# A nanobody against a cupin domain, one replacement at a time

The target was a cupin type-2 domain-containing protein from an unclassified alphaproteobacterium, and the sequence used may represent just one domain of it.

Target sequence: MRNKMMAAAAAAMVIAAGTALAQSGGVMAVSQGPNTQTYDIPPDSKPQTVIITTRAFKPGESASPHIHHGVELAEVISGTVEVYRKGQKPEIVKAGGSFLIPREAPHDARNIGTDDVQLAVTLVIDKGTAPRTPVDAAQLK

The site combined strand residues I51, T53 and R55 with two loop stretches, S62 to P65 and G128 to V135. The binder was a nanobody of 113 residues, with both chains numbered sequentially here rather than by an antibody scheme.

Starting binder: EVQLVESGGGVVQPGGSLRLSCVASRIDVSKTDMAWYRQTPGNQRDWLATIMSTGATIYADSVKGRFTVSRDNAKNTVYLQMNSLRPEDTALYYCRDDDGDYWGQGTLVTVSS

Predicted structure:
Amino acid sequence: MRNKMMAAAAAAMVIAAGTALAQSGGVMAVSQGPNTQTYDIPPDSKPQTVIITTRAFKPGESASPHIHHGVELAEVISGTVEVYRKGQKPEIVKAGGSFLIPREAPHDARNIGTDDVQLAVTLVIDKGTAPRTPVDAAQLK
Amino acid sequence: EVQLVESGGGVVQPGGSLRLSCVASRIDVSKTDMAWYRQTPGNQRDWLATIMSTGATIYADSVKGRFTVSRDNAKNTVYLQMNSLRPEDTALYYCRDDDGDYWGQGTLVTVSS
């Protein structure tokens, strides 16, 4: 068992969608604790692909607006990243912090610091789909 | 400004092969995720393949086993090798810098039956 799920939490309490939305399409985070964040992921009827990888951003670089056909889990290994989600204030995540992007959620991430950002990223996405699907920046409003 | 220039499109018979090139400037293809898409008139662009900054490659099911994405870091160039081409592969082919949201102008591939 060498696969470790990188738990992500950006805040003390989990952003909860309404009961129907959270249960049908979202990821409901369950708890937060020292060095541990847990999330419930809804069951999926399609085969999934797990991608475990890293991303690096130089100061000022961004991921550009996109979605995933699945869940993104990320831990900030070094540096400081600002995460943009549709309809939410930007979230600043520093080294040792983590974040989660629900299925189909428009988002972006930018290195707002002066040092390189290194992320450890796990994607759990529908098999045969792009790791990142671009969206217009207007979708982040 | 970032520029991506695709080339290598053309007319080929079914079963044939083509190699597309995407030459990048003002970005380092070895430090970003690079992808290939294609588009037919009236449709959204379809994702085909991604070569991640780590070098790992991921393919759409429709092209897996026939198409291969690769890169030459010294030439700052990404390639799409297309084998066993079919008439339904006829499209305008684009490369994209996924991190910077930059697109090339596209190169036309026509597979004539």

All structures and outcomes below were computed, and none was confirmed by experiment.

In the starting model, the binder's framework W47 lay along target G128 to P131. In CDR2, T50 rested on target P131, M52 on I51 and T53, and I58 on I51 and P131. In CDR3, R96 lay against target P134, D98 made a backbone hydrogen bond to R132, and D99 formed salt bridges with R55 and R132. Each step began from the running best, and all replacements were in the binder.

## CDR3 and the target's arginines

The first step replaced I with M at position 58 and D with Q at position 99, with no predicted effect on binding. M58 covered target I51 and P131 as isoleucine had. Q99 gave up both salt bridges and a backbone hydrogen bond to target S64, bonding instead to the backbone of A56. Those salt bridges may have been worth little, as exposed ones often are. The starting design stayed.

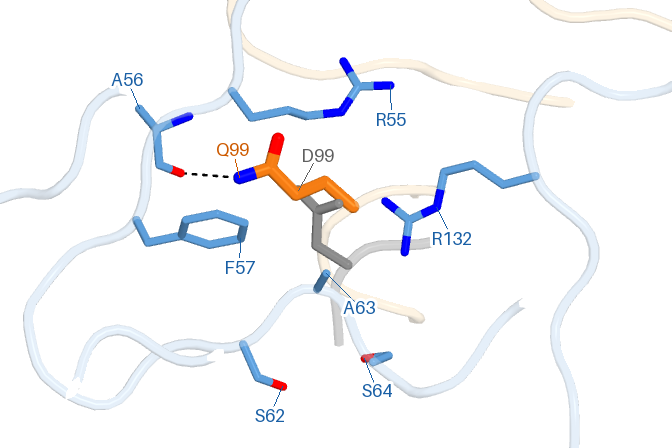
D to Q at position 99 near target R55, A56, S64 and R132, with the old side chain gray, the new one orange and target residues blue. Dashes in these pictures mark polar contacts in a single prediction; the text goes by what most predictions agree on, which may be fewer bonds.

Next came D to G at position 99 with D to H at position 101, and predicted binding resembled that of the running best. G99 and H101 only brushed target S64, whereas D101 had brushed P134. The binder's D98 picked up a salt bridge with target R55, perhaps covering for the missing aspartate. Neither replacement was kept.

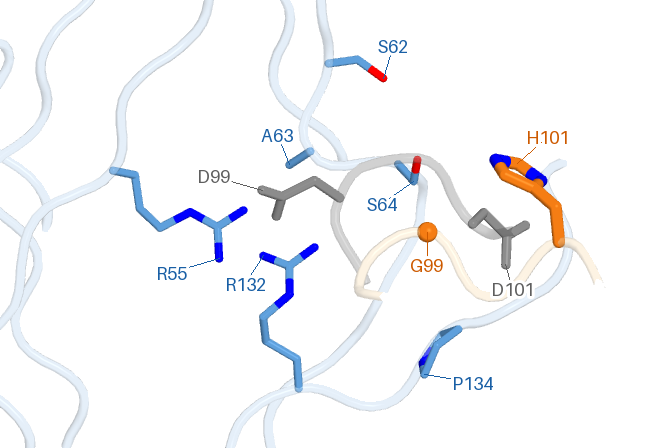
D to G at position 99 and D to H at position 101, with target R55, S64, R132 and P134.

G to S at position 100, set against the running best, was computed to be equivalent. Both residues merely grazed target S64, so the added hydroxyl apparently had little to do. Glycine stayed.

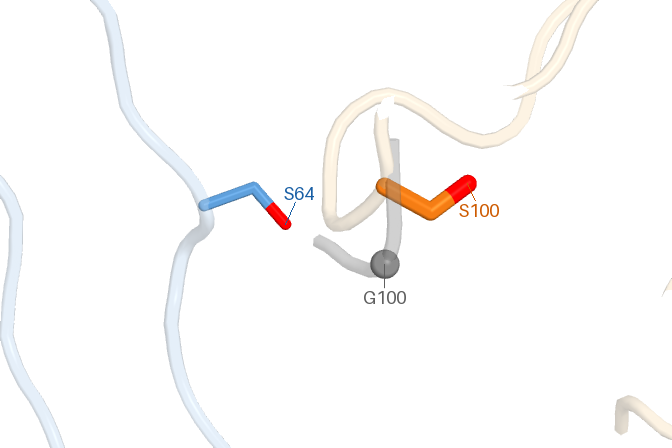
G to S at position 100, beside target S64.

Carrying R to G at position 96, the binder was predicted to bind like the running best. Its contact with target P134 disappeared, while binder D101 gained a hydrogen bond to target S64 and D99 lost its own. Arginine seemed to offer little net benefit beside the proline ring, but the replacement was not adopted.

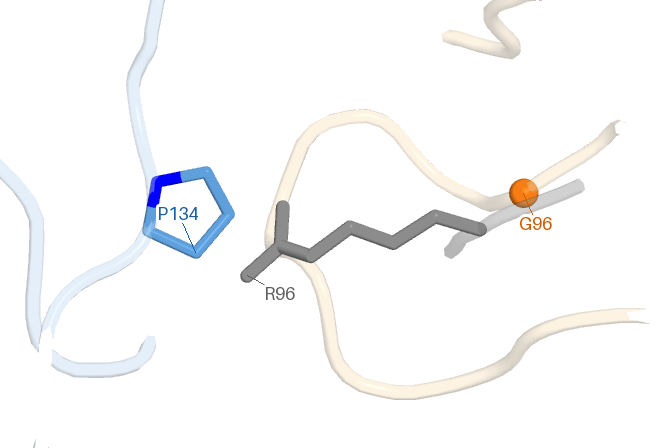
R to G at position 96, beside target P134.

## The I51 and P131 patch, and the neighboring CDR3 contacts

The replacement of I with F at position 58 outperformed the running best by a large predicted margin. F58 touched the same target residues, I51 and P131, and binder M52 even lost contact with I51. The gain therefore probably came from a better fit: a broad, flat aromatic ring can cover an aliphatic side chain and stack against a proline. This became the running best.

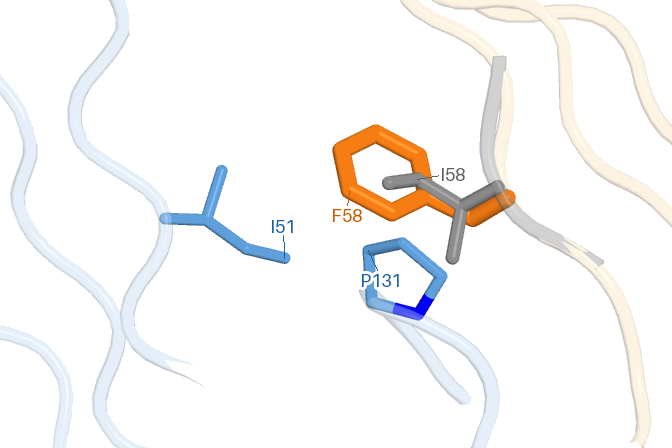
I to F at position 58, with target I51 and P131.

Introduced together, D to H at position 99 and D to N at position 101 left predicted binding about the same. H99 traded the salt bridges for packing against target R132 and kept the backbone bond to S64. Position 101 shifted from a faint touch on target S64 to one on D136. Elsewhere in the binder, D33 switched its salt bridge from R132 to R55, D98 gained contacts with R132 and P134, and M52 left P131. These exchanges apparently balanced out, and the pair was dropped.

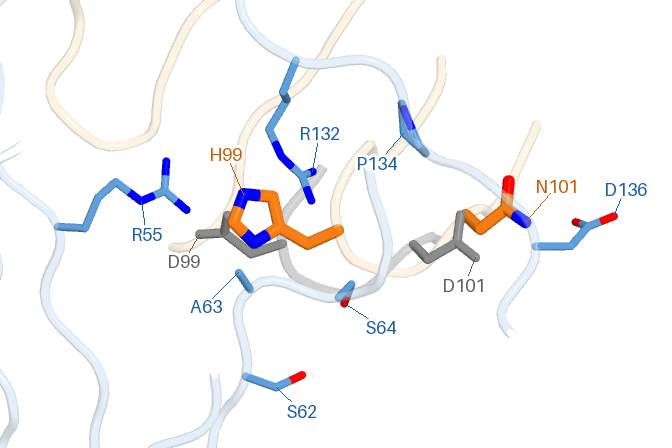
D to H at position 99 and D to N at position 101, with target R55, S64, R132 and D136.

With T to A at position 50 and F to L at position 58, modelled binding trailed that of the running best. Both smaller residues still reached target P131, and L58 also reached I51, but they presumably covered less surface. Binder K64 came close to the like-charged target K127, and D99 moved its backbone bond from S64 to R55. The loss could not be assigned to either replacement, and neither was kept.

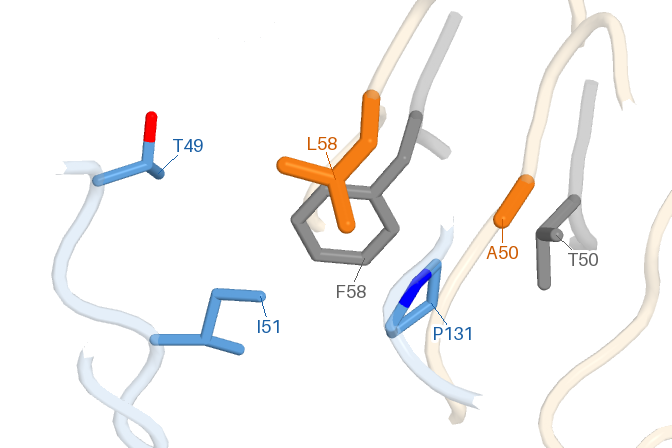
F to L at position 58 and T to A at position 50, with target T49, I51 and P131.

F to E at position 58 came out far weaker than the running best in the prediction. The complex could no longer be modelled with confidence, so there were no new contacts to read. A likely reason was that a carboxylate pays heavily to shed water, and target I51 and P131 offered nothing to pair with it. F58 stayed.

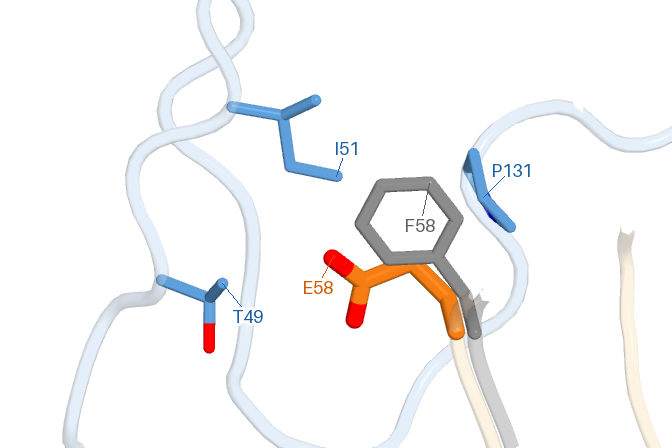
F to E at position 58, with target T49, I51 and P131.

With F to I at position 58 and D to H at position 99, the binder was expected to bind worse than the running best. I58 retained target I51 and P131, while H99 replaced the aspartate's contacts with packing and a hydrogen bond at R55. Binder D98 gained a backbone bond to R132, D33 lost its salt bridge there, and M52 left P131. Since isoleucine had already compared poorly with phenylalanine, losing the ring was the likelier cause. The pair was discarded.

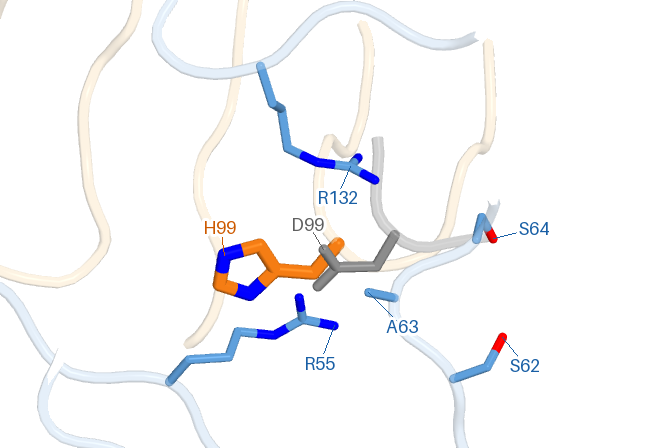
D to H at position 99, with target R55, S64 and R132.

The combination of F to E at position 58 and D to F at position 101 fell far below the running best in predicted binding. Again, no reliable arrangement of the complex emerged. E58 alone had done the same, so this step revealed little about F101, and neither went forward.

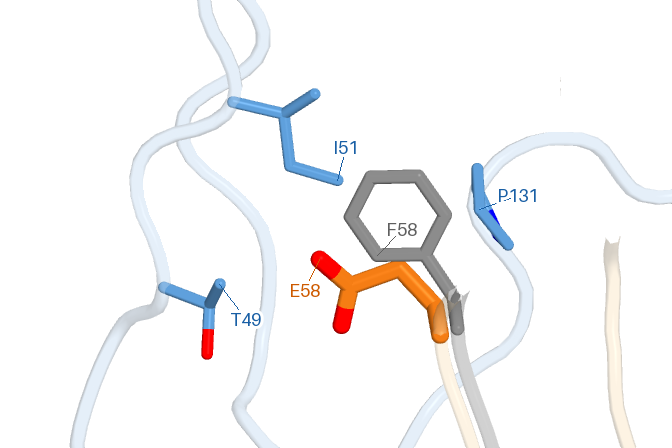
F to E at position 58, near target I51 and P131.

Introducing D to P at position 99 was predicted to impair binding. P99 kept the backbone bond to target S64 but lost both salt bridges, and binder D33 moved from R132 to R55. Other uncharged residues had been tolerated here, so proline's rigid backbone was a more plausible culprit than the lost charge. Binder T50 and M52 both came away from target P131, suggesting a wider shift. D99 remained.

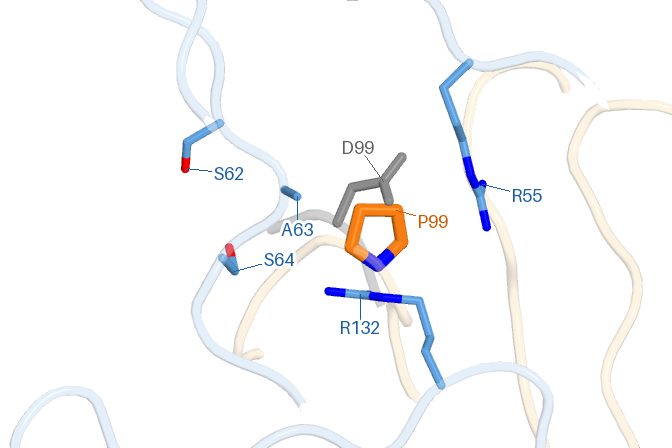
D to P at position 99, with target R55, S64 and R132.

Predicted binding with T to A at position 50 alone lagged far behind that of the running best. Threonine had rested against target P131, whereas alanine hardly reached it, and a new backbone bond from binder D98 to R132 did not compensate. Threonine's branched side chain may have filled space or supported its neighbors. The contacts did not explain why this cost more alone than alongside L58. T50 stayed.

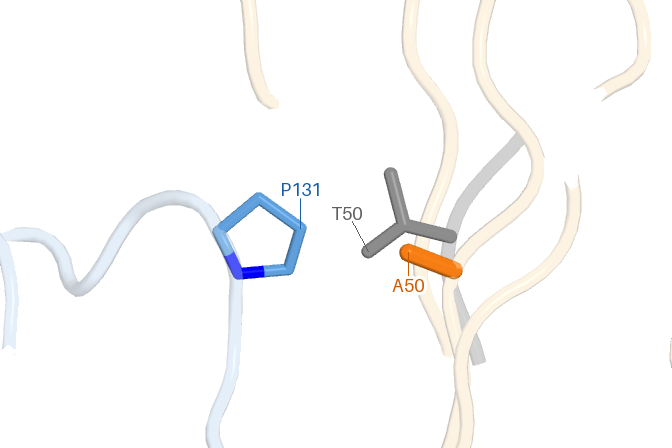
T to A at position 50, beside target P131.

## CDR3 around R132 and P134

R to L at position 96 plus D to H at position 99, compared with the running best, gave stronger predicted binding. L96 took over the contact with target P134, a natural match of nonpolar surfaces. H99 gave up the salt bridges but lay against target R55, hydrogen bonded to it and kept the backbone bond to S64. Binder D98 gained a salt bridge, packing and a backbone bond at R132, while D33 lost its bridge there and T50 lost contact with P131. Neither replacement was tested alone, so the credit belonged to the pair, which entered the running best.

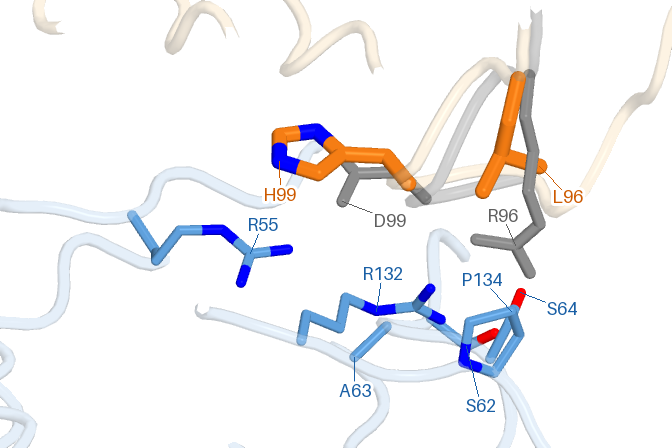
D to H at position 99 and R to L at position 96, with target R55, S64, R132 and P134.

Carrying D to Q at position 98 and D to Y at position 101, the binder was modelled as binding worse than the running best. Both aspartates had formed salt bridges with target R132. Q98 kept packing and hydrogen bonds there, while Y101 kept S64, added P134 and bonded to the backbone of V135. Removing both charges beside R132 may have outweighed those additions, though tyrosine's bulk could also have mattered. Both were dropped.

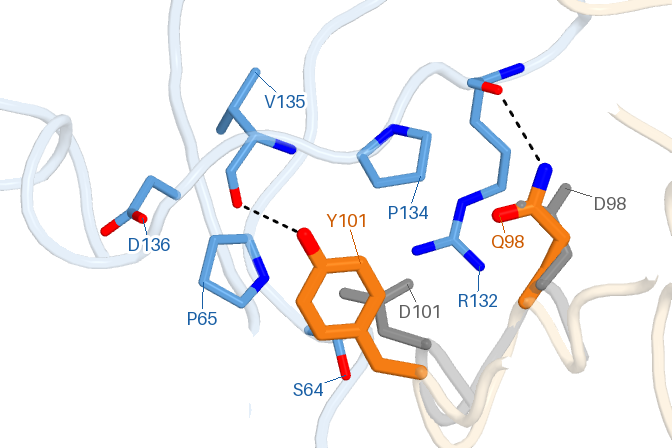
D to Y at position 101 and D to Q at position 98, with target S64, R132, P134 and V135.

On its own, D to N at position 101 outperformed the running best in the prediction. N101 exchanged the salt bridge with target R132 for a hydrogen bond, kept S64, and added packing against P134 and a hydrogen bond to the P65 backbone. Unlike a carboxylate, its amide can donate to a backbone carbonyl, and binder D98 still supplied a charge for R132. N101 was kept. Its earlier neutral showing with H99, while R96 was present, suggested that its value depended on its neighbors.

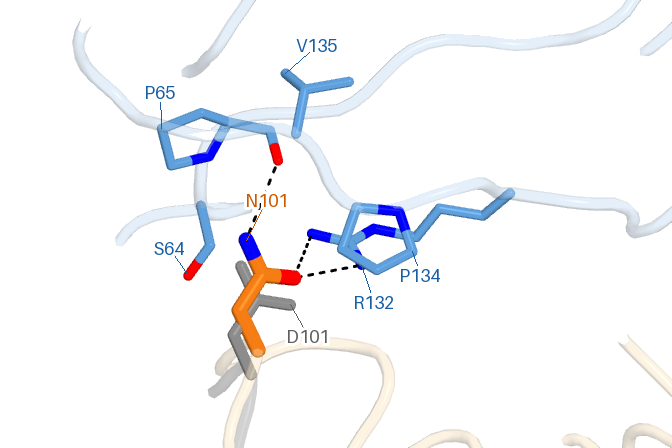
D to N at position 101, with target S64, P65, R132 and P134.

## The whole interface

The best design overall carried F58, L96, H99 and N101. It was predicted to bind far better than the start, with a confidently modelled interface.

Final binder: EVQLVESGGGVVQPGGSLRLSCVASRIDVSKTDMAWYRQTPGNQRDWLATIMSTGATFYADSVKGRFTVSRDNAKNTVYLQMNSLRPEDTALYYCLDDHGNYWGQGTLVTVSS

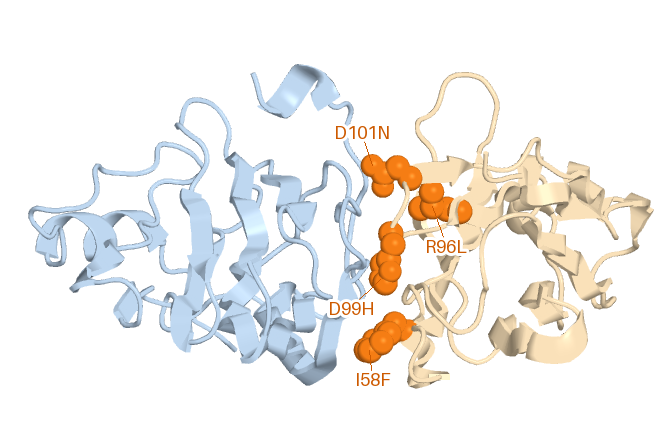
The final complex, with the target pale blue, the binder pale orange and the side chains that differ from the start as orange spheres.

The predictions favored nonpolar cover for the target's I51 and two prolines. The clearest preference was phenylalanine at binder position 58, over I51 and P131, with W47 and M52 also meeting P131. Threonine at position 50 was worth keeping, even without a direct contact in the final model. Target P134 was covered by L96, N101 and framework W103.

Around the target's arginines, the predictions favored one well-placed acid among polar partners: D98 paired with R132, H99 lay against R55, and N101 linked R132 to the P65 backbone. They argued against glutamate or a return to aliphatic residues at position 58, alanine at 50, proline at 99, and the combination of Q98 with Y101.